Mutating a nanobody against a bacterial Ig domain-containing protein

The target is a bacterial Ig domain-containing protein from Microbacteriaceae.

Target sequence: MDAAEKAMRVFVQRDLPYDQWWKQLSPSLTPDGVYAFEYTDPRNVPASKVTGNGRVSAAPSATSITVLVPTDIGQYQVTLDRRVEDGTPPGPWLVDNMTPPGAD

Starting nanobody, numbered sequentially rather than by an antibody scheme: QVQLQESGGGLVQAGGSLRLSCAVSGITIPADKLYWYRQAPGKQRELVAIISIGGTIYYADSAKGRFTISRDNTKNTVYLQMDNLKPEDTAVYYCNAFVNFVKYWGQGTQVTVSS

Computed backbone of the complex, before any changes:
Amino acid sequence: MDAAEKAMRVFVQRDLPYDQWWKQLSPSLTPDGVYAFEYTDPRNVPASKVTGNGRVSAAPSATSITVLVPTDIGQYQVTLDRRVEDGTPPGPWLVDNMTPPGAD
Amino acid sequence: QVQLQESGGGLVQAGGSLRLSCAVSGITIPADKLYWYRQAPGKQRELVAIISIGGTIYYADSAKGRFTISRDNTKNTVYLQMDNLKPEDTAVYYCNAFVNFVKYWGQGTQVTVSS
């Protein structure tokens, strides 16, 4: 299951109360993702529906990828990072940012 | 177009102080959150501080007790007062704004602390 798609399906649940929305979303986020999206109002999330499967559009490093996730307002840009330490398996992909299509 | 402009960097001796500013232009509502990040040569970018529109503040451990973040919502400007500076504070300091579900980054301002 694609981490980007899973996070986006939670993110677009605009009708959830903040506490439920945050509880479901925050485990998918990097610390920078938490810093960005904590205490935002889910009712203001720009998209309301994931409409298909994500696809990787960029992989600038072994620890960073961008996935485009189709939504009712267009392709949402989802950046993900994972932690890699010497001598350990790589950590899970976590969402660093979710940017609406045609951002200002 | 949203733009962020950092200023106030420079060269300072250890123990000295600097005040960074970042003006955010091109927005019609105040930023939900304003941030300072820094990146030293050869290191990953790290969070320094966050201030929300409601005034809630978070500091990374490296900044606690020495740095103070503040914002002026009428000017859409975030500040970082840096006191008791150390050589390990040498970095490019970036401001970052979260506005209407979009993150914006400034170009950065160099801070150099000499021993």
């Amino acid at each position: 299951m694609d981490a980007a798609e899973k996070a986006m399906r939670v993110f677009v649940q605009r009708d959830l109360p903040y506490d439920q929305w945050w509880k479901q979303l925050s485990p998918s986020l990097t610390p920078d993702g938490v810093y960005a999206f904590e205490y935002t109002d889910p009712r203001n999330v720009p998209a309301s529906k994931v409409t298909g499967n994500g696809r990787v559009s960029a992989a600038p490093s072994a620890t960073s990828i961008t996935v485009l996730v189709p939504t009712d307002i267009g392709q949402y840009q989802v950046t993900l990072d994972r932690r890699v330490e010497d001598g350990t398996p790589p950590g899970p992909w976590l969402v660093d940012n979710m940017t609406p299509p045609g951002a200002d | 177009q949203v733009q962020l402009q950092e200023s106030g960097g420079g060269l300072v001796q250890a123990g000295g102080s600097l005040r960074l500013s970042c003006a955010v232009s091109g927005i019609t509502i105040p930023a939900d959150k304003l941030y300072w990040y820094r990146q030293a040569p050869g290191k990953q970018r790290e969070l320094v501080a966050i201030i929300s529109i409601g005034g809630t503040i978070y500091y990374a451990d490296s900044a606690k007790g020495r740095f103070t973040i503040s914002r002026d919502n009428t000017k859409n400007t975030v500040y970082l007062q840096m006191d008791n500076l150390k050589p390990e504070d040498t970095a490019v300091y970036y401001c970052n704004a979260f506005v209407n579900f979009v993150k914006y980054w400034g170009q950065g301002t160099q801070v150099t602390v000499s021993s």

All structures and effects on binding described here are predicted by computation, not measured in an experiment.

The first design carries F101L in CDR3, where the nanobody's F101 rests against target residues F11, F37, T40, N44, V45 and P46. The mutation is predicted to diminish binding sharply. The variant cannot be placed reliably on the target, perhaps because leucine is too small to cover the surface that the ring spans. The starting nanobody remains the working design.

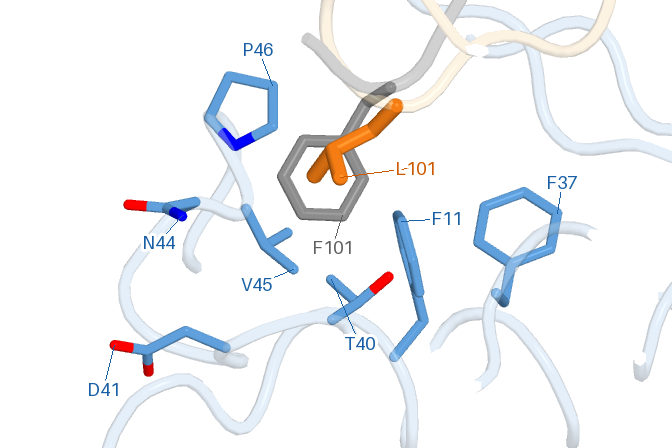
F101L is shown with the old side chain in gray, the new one in orange and target residues, including F11, F37, V45 and P46, in blue. The close-ups each come from a single predicted structure, whose polar contacts are dashed; some don't hold up in repeat predictions, and the text doesn't count them.

F98L changes another CDR3 phenylalanine, which lies against target A36, F37 and T40. This design is expected to reduce affinity and is set aside. Leucine only grazes target A36 and T40, nanobody Y37 loses its hydrogen bond and packing with target D32, and nanobody K33 trades a backbone hydrogen bond at target A36 for one at target Y35. The shorter, branched side chain seems to fit poorly and unsettle its neighbors.

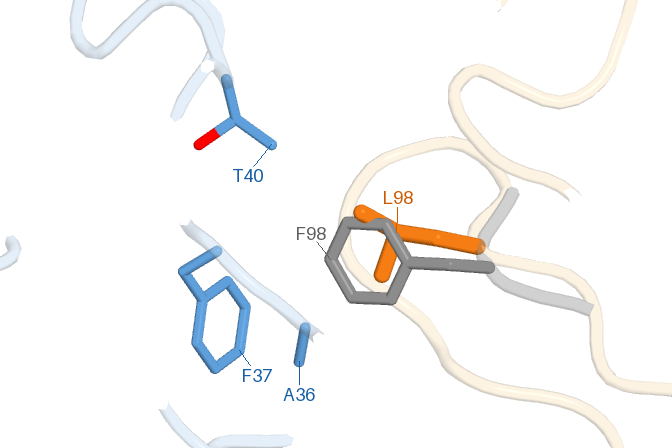
F98L is shown beside target A36, F37 and T40.

F98E puts glutamate in place of the same ring over target A36, F37 and T40. It is predicted to diminish binding greatly, so F98 stays. No dependable bound structure emerges, and a likely reason is the cost of burying a charge against a mostly nonpolar patch.

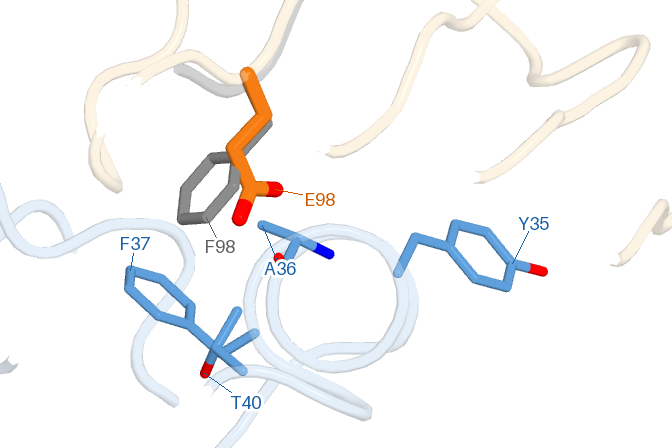
F98E is laid onto the working design's pose near target Y35, A36, F37 and T40.

I50R+F98M alters CDR2 residue I50, which touches target Y35, along with F98 over target A36, F37 and T40. The pair is expected to enhance affinity and becomes the working design. R50 forms a salt bridge with target E38 and a hydrogen bond to the backbone of target Y35, while M98 keeps contact with target A36 and F37. Elsewhere in the nanobody, K33 adds packing against target A36 and a hydrogen bond to target T40, T56 meets target Y39, and F101 parts from target F37. The charge pairing and methionine's flexibility may both help, but their contributions cannot be separated.

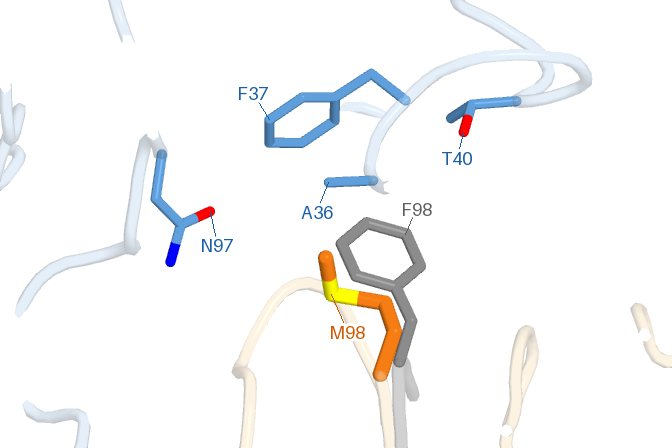
The F98M mutation is shown with target A36, F37, T40 and N97.

F101E replaces the CDR3 ring that now contacts target F11, T40, N44, V45, P46 and P100. The mutation is expected to reduce affinity severely and is dropped. The model finds no convincing placement, plausibly because glutamate both removes the ring's packing and brings charge to a largely hydrophobic surface.

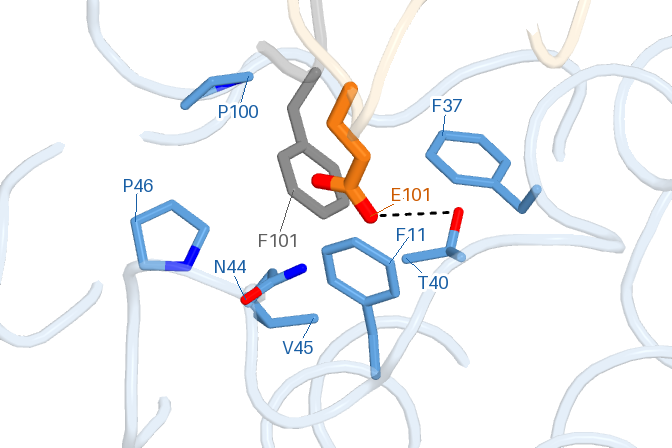
F101E is shown among target residues including F11, V45, P46 and P100.

In R50M+K103N, the mutations fall on R50, which bonds to target E38 and the target Y35 backbone, and on CDR3 residue K103, which only brushes target D32, A36 and N97. Together they are predicted to diminish binding steeply, and neither is kept. The bound arrangement is uncertain. Methionine cannot make arginine's polar contacts, but the change at 103 may also be responsible.

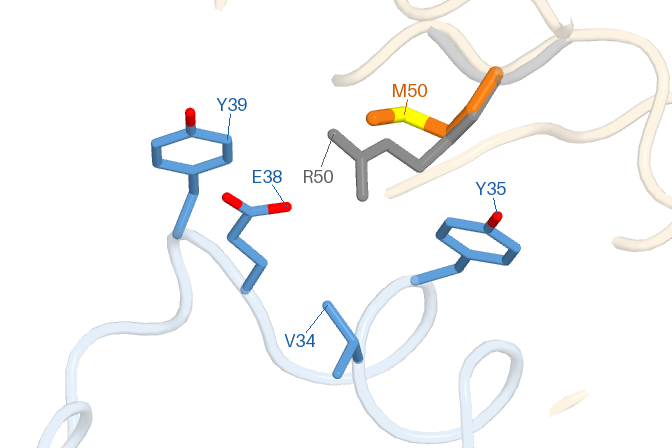
R50M is overlaid on the working design's pose beside target V34, Y35, E38 and Y39.

Y35V changes the nanobody's own Y35 in CDR1, which leans on target Y35 and hydrogen-bonds to its backbone. This design is expected to reduce affinity greatly, so the tyrosine stays. Valine makes no lasting contact with the target, and firmer packing of nanobody K103 against target N97 does not compensate. The position appears to need tyrosine's reach, its hydroxyl or both.

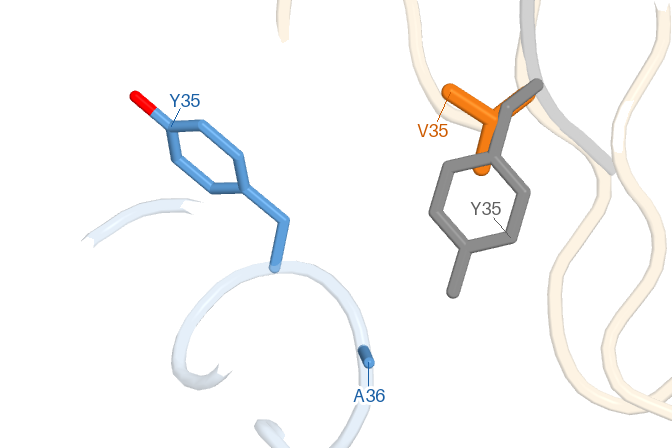
Nanobody mutation Y35V is shown next to target Y35 and A36.

R50K+F101L exchanges the arginine bonded to target Y35 and E38, together with the ring covering the target surface around F11, V45 and P46. The combination is predicted to diminish binding strongly and is discarded. It yields no trustworthy complex. F101L alone has a similarly large effect in the starting nanobody and could account for this one, leaving open whether lysine is tolerated at 50.

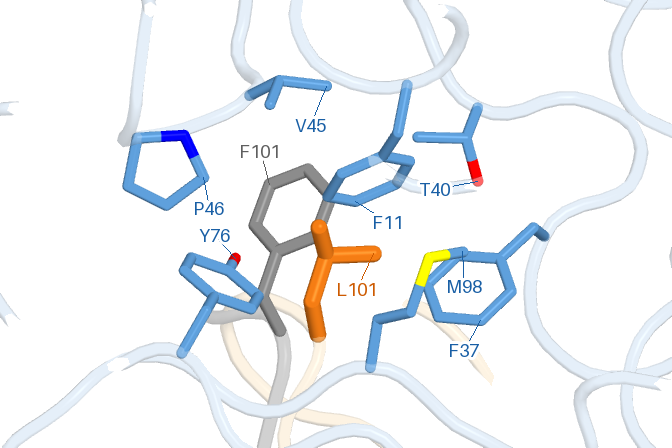
F101L is laid onto the working design's pose near target F11, F37, T40, V45 and P46.

K33R affects a CDR1 lysine that sits against target A36 and hydrogen-bonds to target T40 and the backbones of target A36 and E38. The swap is expected to reduce affinity sharply, and K33 is retained. Although the charge is preserved, the variant has no well-defined position on the target. Lysine's compact ammonium group may fit among these oxygen atoms in a way that arginine's broad, flat tip cannot.

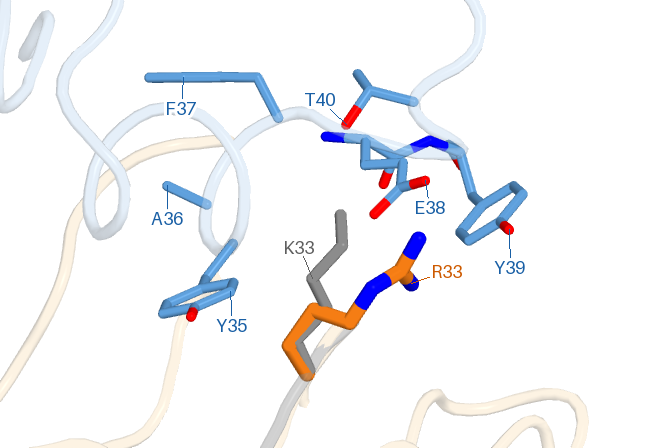
K33R is overlaid on the working design's pose along target residues Y35 through T40.

D32N changes the nanobody's D32, a CDR1 residue in only light contact with target T40. It is predicted to diminish binding greatly and is not carried forward. The nanobody shifts, and N32 hydrogen-bonds to target T63. Nanobody K33 stops packing against target A36, R50 loses its bond to the target Y35 backbone, and T56 leaves target Y39. The aspartate may help set the binding orientation despite making little contact itself.

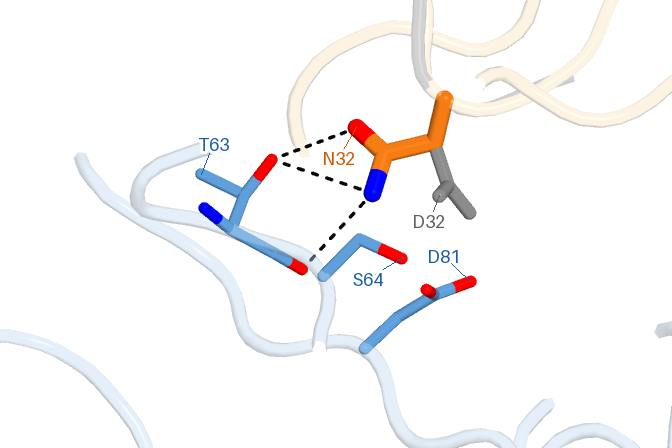
D32N is shown near target T63, S64 and D81, with the old nanobody laid onto the new pose.

K103Y replaces the CDR3 lysine that skims target D32, A36 and N97. This design is expected to reduce affinity severely, so K103 stays. No reliable structure results, and the lysine's faint contacts do not explain so large an effect. Its charge may matter near target D32, or a ring may be too bulky here.

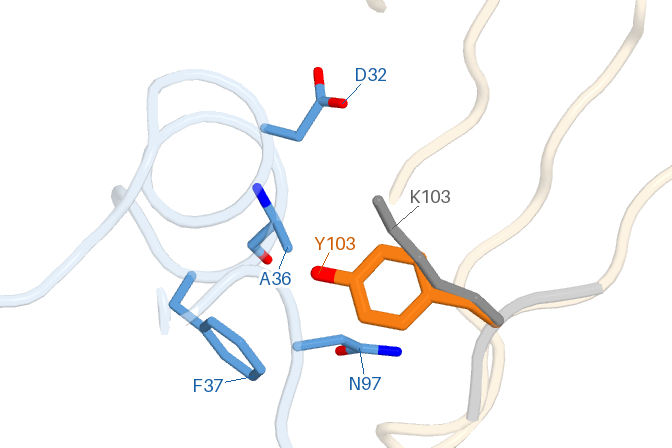
K103Y is laid onto the working design's pose beside target D32, A36, F37 and N97.

T56I alters a CDR2 threonine that rests on target Y39. The mutation is predicted to boost binding and joins the working design. I56 contacts the same tyrosine, and its larger, nonpolar side chain probably covers the ring better.

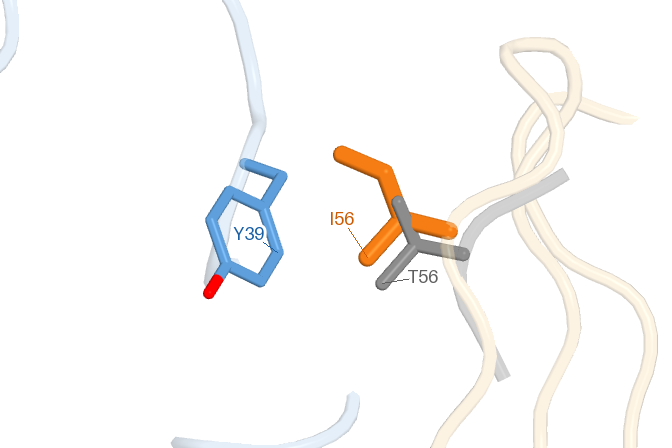
T56I is shown with target Y39.

S52V changes a nearby CDR2 serine that has no consistent contact with the target. It is expected to enhance affinity, and the working design takes it up. V52 reaches target Y39 alongside nanobody I56, apparently extending the nonpolar surface around that ring.

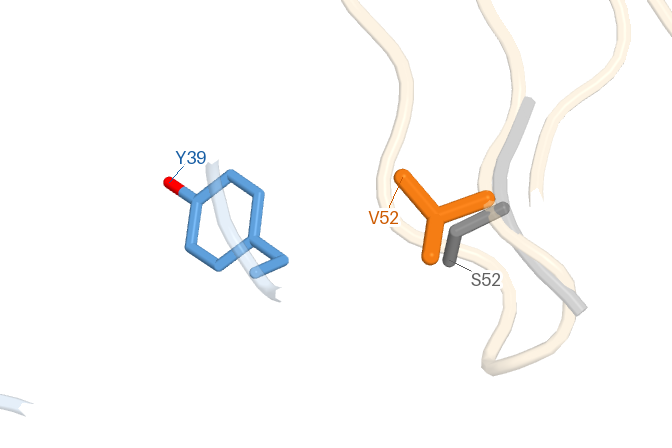
S52V is shown beside target Y39.

D32H+N100D changes two peripheral nanobody residues, D32, which grazes target T40, and N100 in CDR3, which grazes target P100. The pair is predicted to diminish binding sharply and is dropped. H32 has no stable target contact, and D100 remains marginal at target P100. Nanobody F101 regains target F37, but R50 loses its packing against target Y35 and V102 loses target P100. Given the D32N result, removing the aspartate is a plausible cause, though the new charge at 100 could contribute.

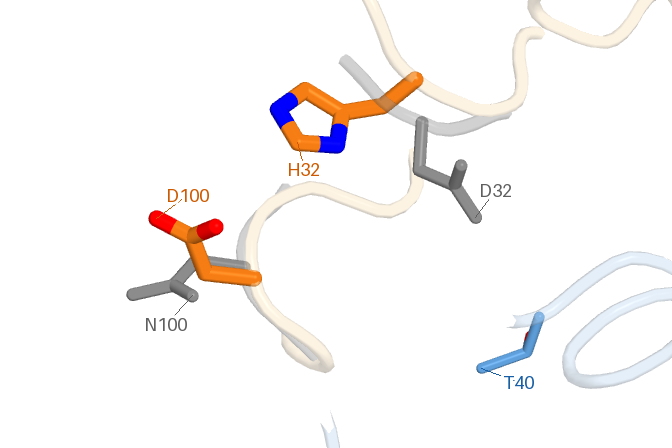
D32H and N100D are shown with target T40.

I56R puts arginine in place of the isoleucine lying against target Y39. Predicted affinity is essentially unchanged, and the working design keeps I56. R56 also lies against target Y39, perhaps using its long hydrocarbon stem. This suggests that the position needs enough packing surface more than a strictly nonpolar residue.

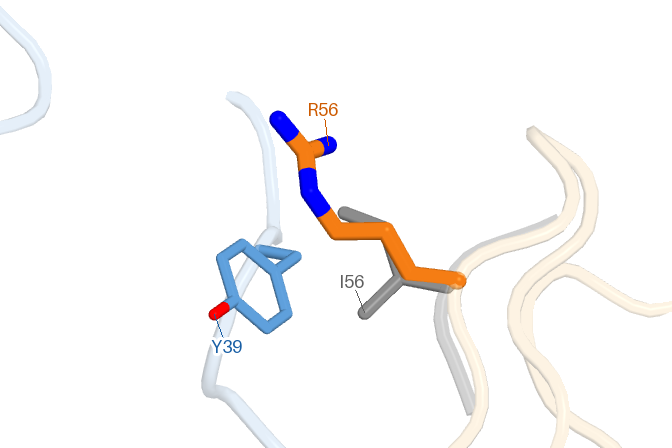
I56R is shown next to target Y39.

R50Y replaces the arginine that now contacts target Y35 and Y39, hydrogen-bonds to the target Y35 backbone and pairs with target E38. The mutation is expected to reduce affinity, so R50 remains. Y50 touches all three residues and hydrogen-bonds to target E38, but the salt bridge and backbone bond are gone. Nanobody K33 also loses packing with target A36, and Y58 loses a hydrogen bond to target Y35. Arginine's charge and reach seem to offer more here than an aromatic ring.

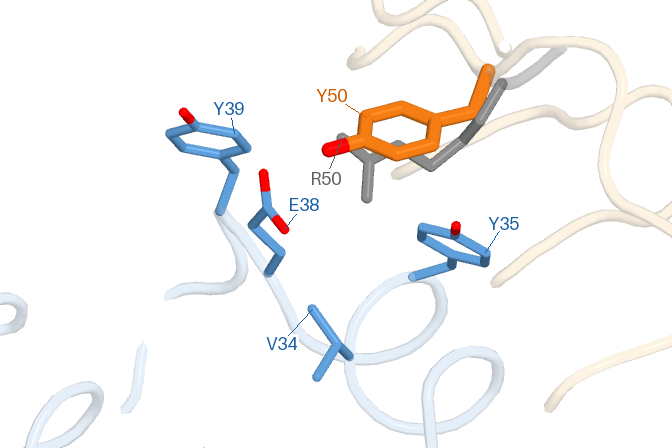
R50Y is shown among target V34, Y35, E38 and Y39.

N100L changes the CDR3 asparagine in glancing contact with target P100. Binding is predicted to stay about the same, and N100 is kept. Leucine makes equally little contact, probably because this side chain sits too far out for added hydrophobicity to matter.

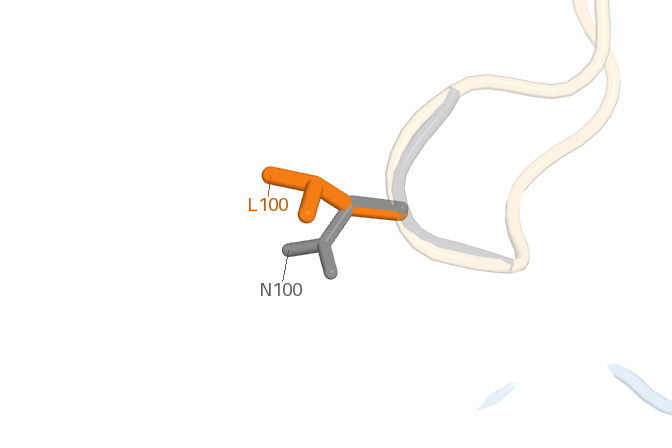
N100L is shown with no target residue close enough to be drawn.

The best design overall is I50R+S52V+T56I+F98M, which is expected to enhance affinity greatly over the starting nanobody and has a confidently predicted interface.

Final sequence: QVQLQESGGGLVQAGGSLRLSCAVSGITIPADKLYWYRQAPGKQRELVARIVIGGIIYYADSAKGRFTISRDNTKNTVYLQMDNLKPEDTAVYYCNAMVNFVKYWGQGTQVTVSS

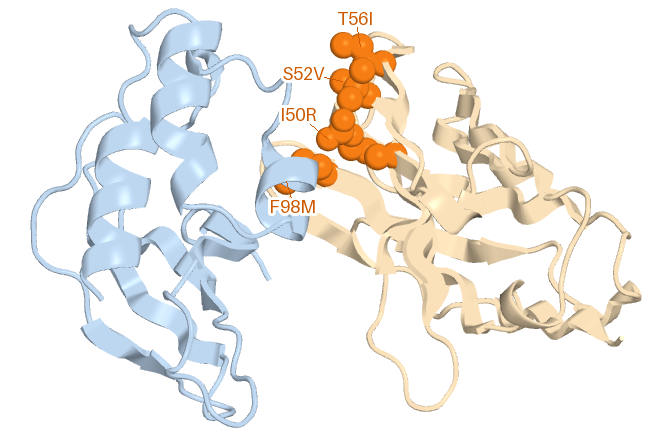
The final complex is shown with the target in pale blue, the nanobody in pale orange and the side chains that differ from the start as orange spheres.

The predictions favor a binder that meets the target stretch from D32 to T40 with well-placed polar groups. On the nanobody, that means lysine at 33 for target T40 and the A36 and E38 backbones, tyrosine at 35 for the target Y35 backbone, and arginine at 50 for target E38. Nanobody Y37 bonds to target D32, while L47 and Y58 contact target Y35, though these three positions are untested.

Around those bonds, the predictions favor close packing: valine at 52 and isoleucine or arginine at 56 against target Y39, and methionine at 98, introduced together with R50, over target A36 and F37. Phenylalanine suits position 101 on the target patch around F11, V45 and P46, with nanobody V102 alongside on target P100 and A103.

The predictions argue against leucine or glutamate at nanobody positions 98 and 101, valine at 35, tyrosine at 50 and even the conservative K33R. They also favor keeping nanobody D32 and K103, whose light contacts understate how much replacing them is expected to reduce affinity.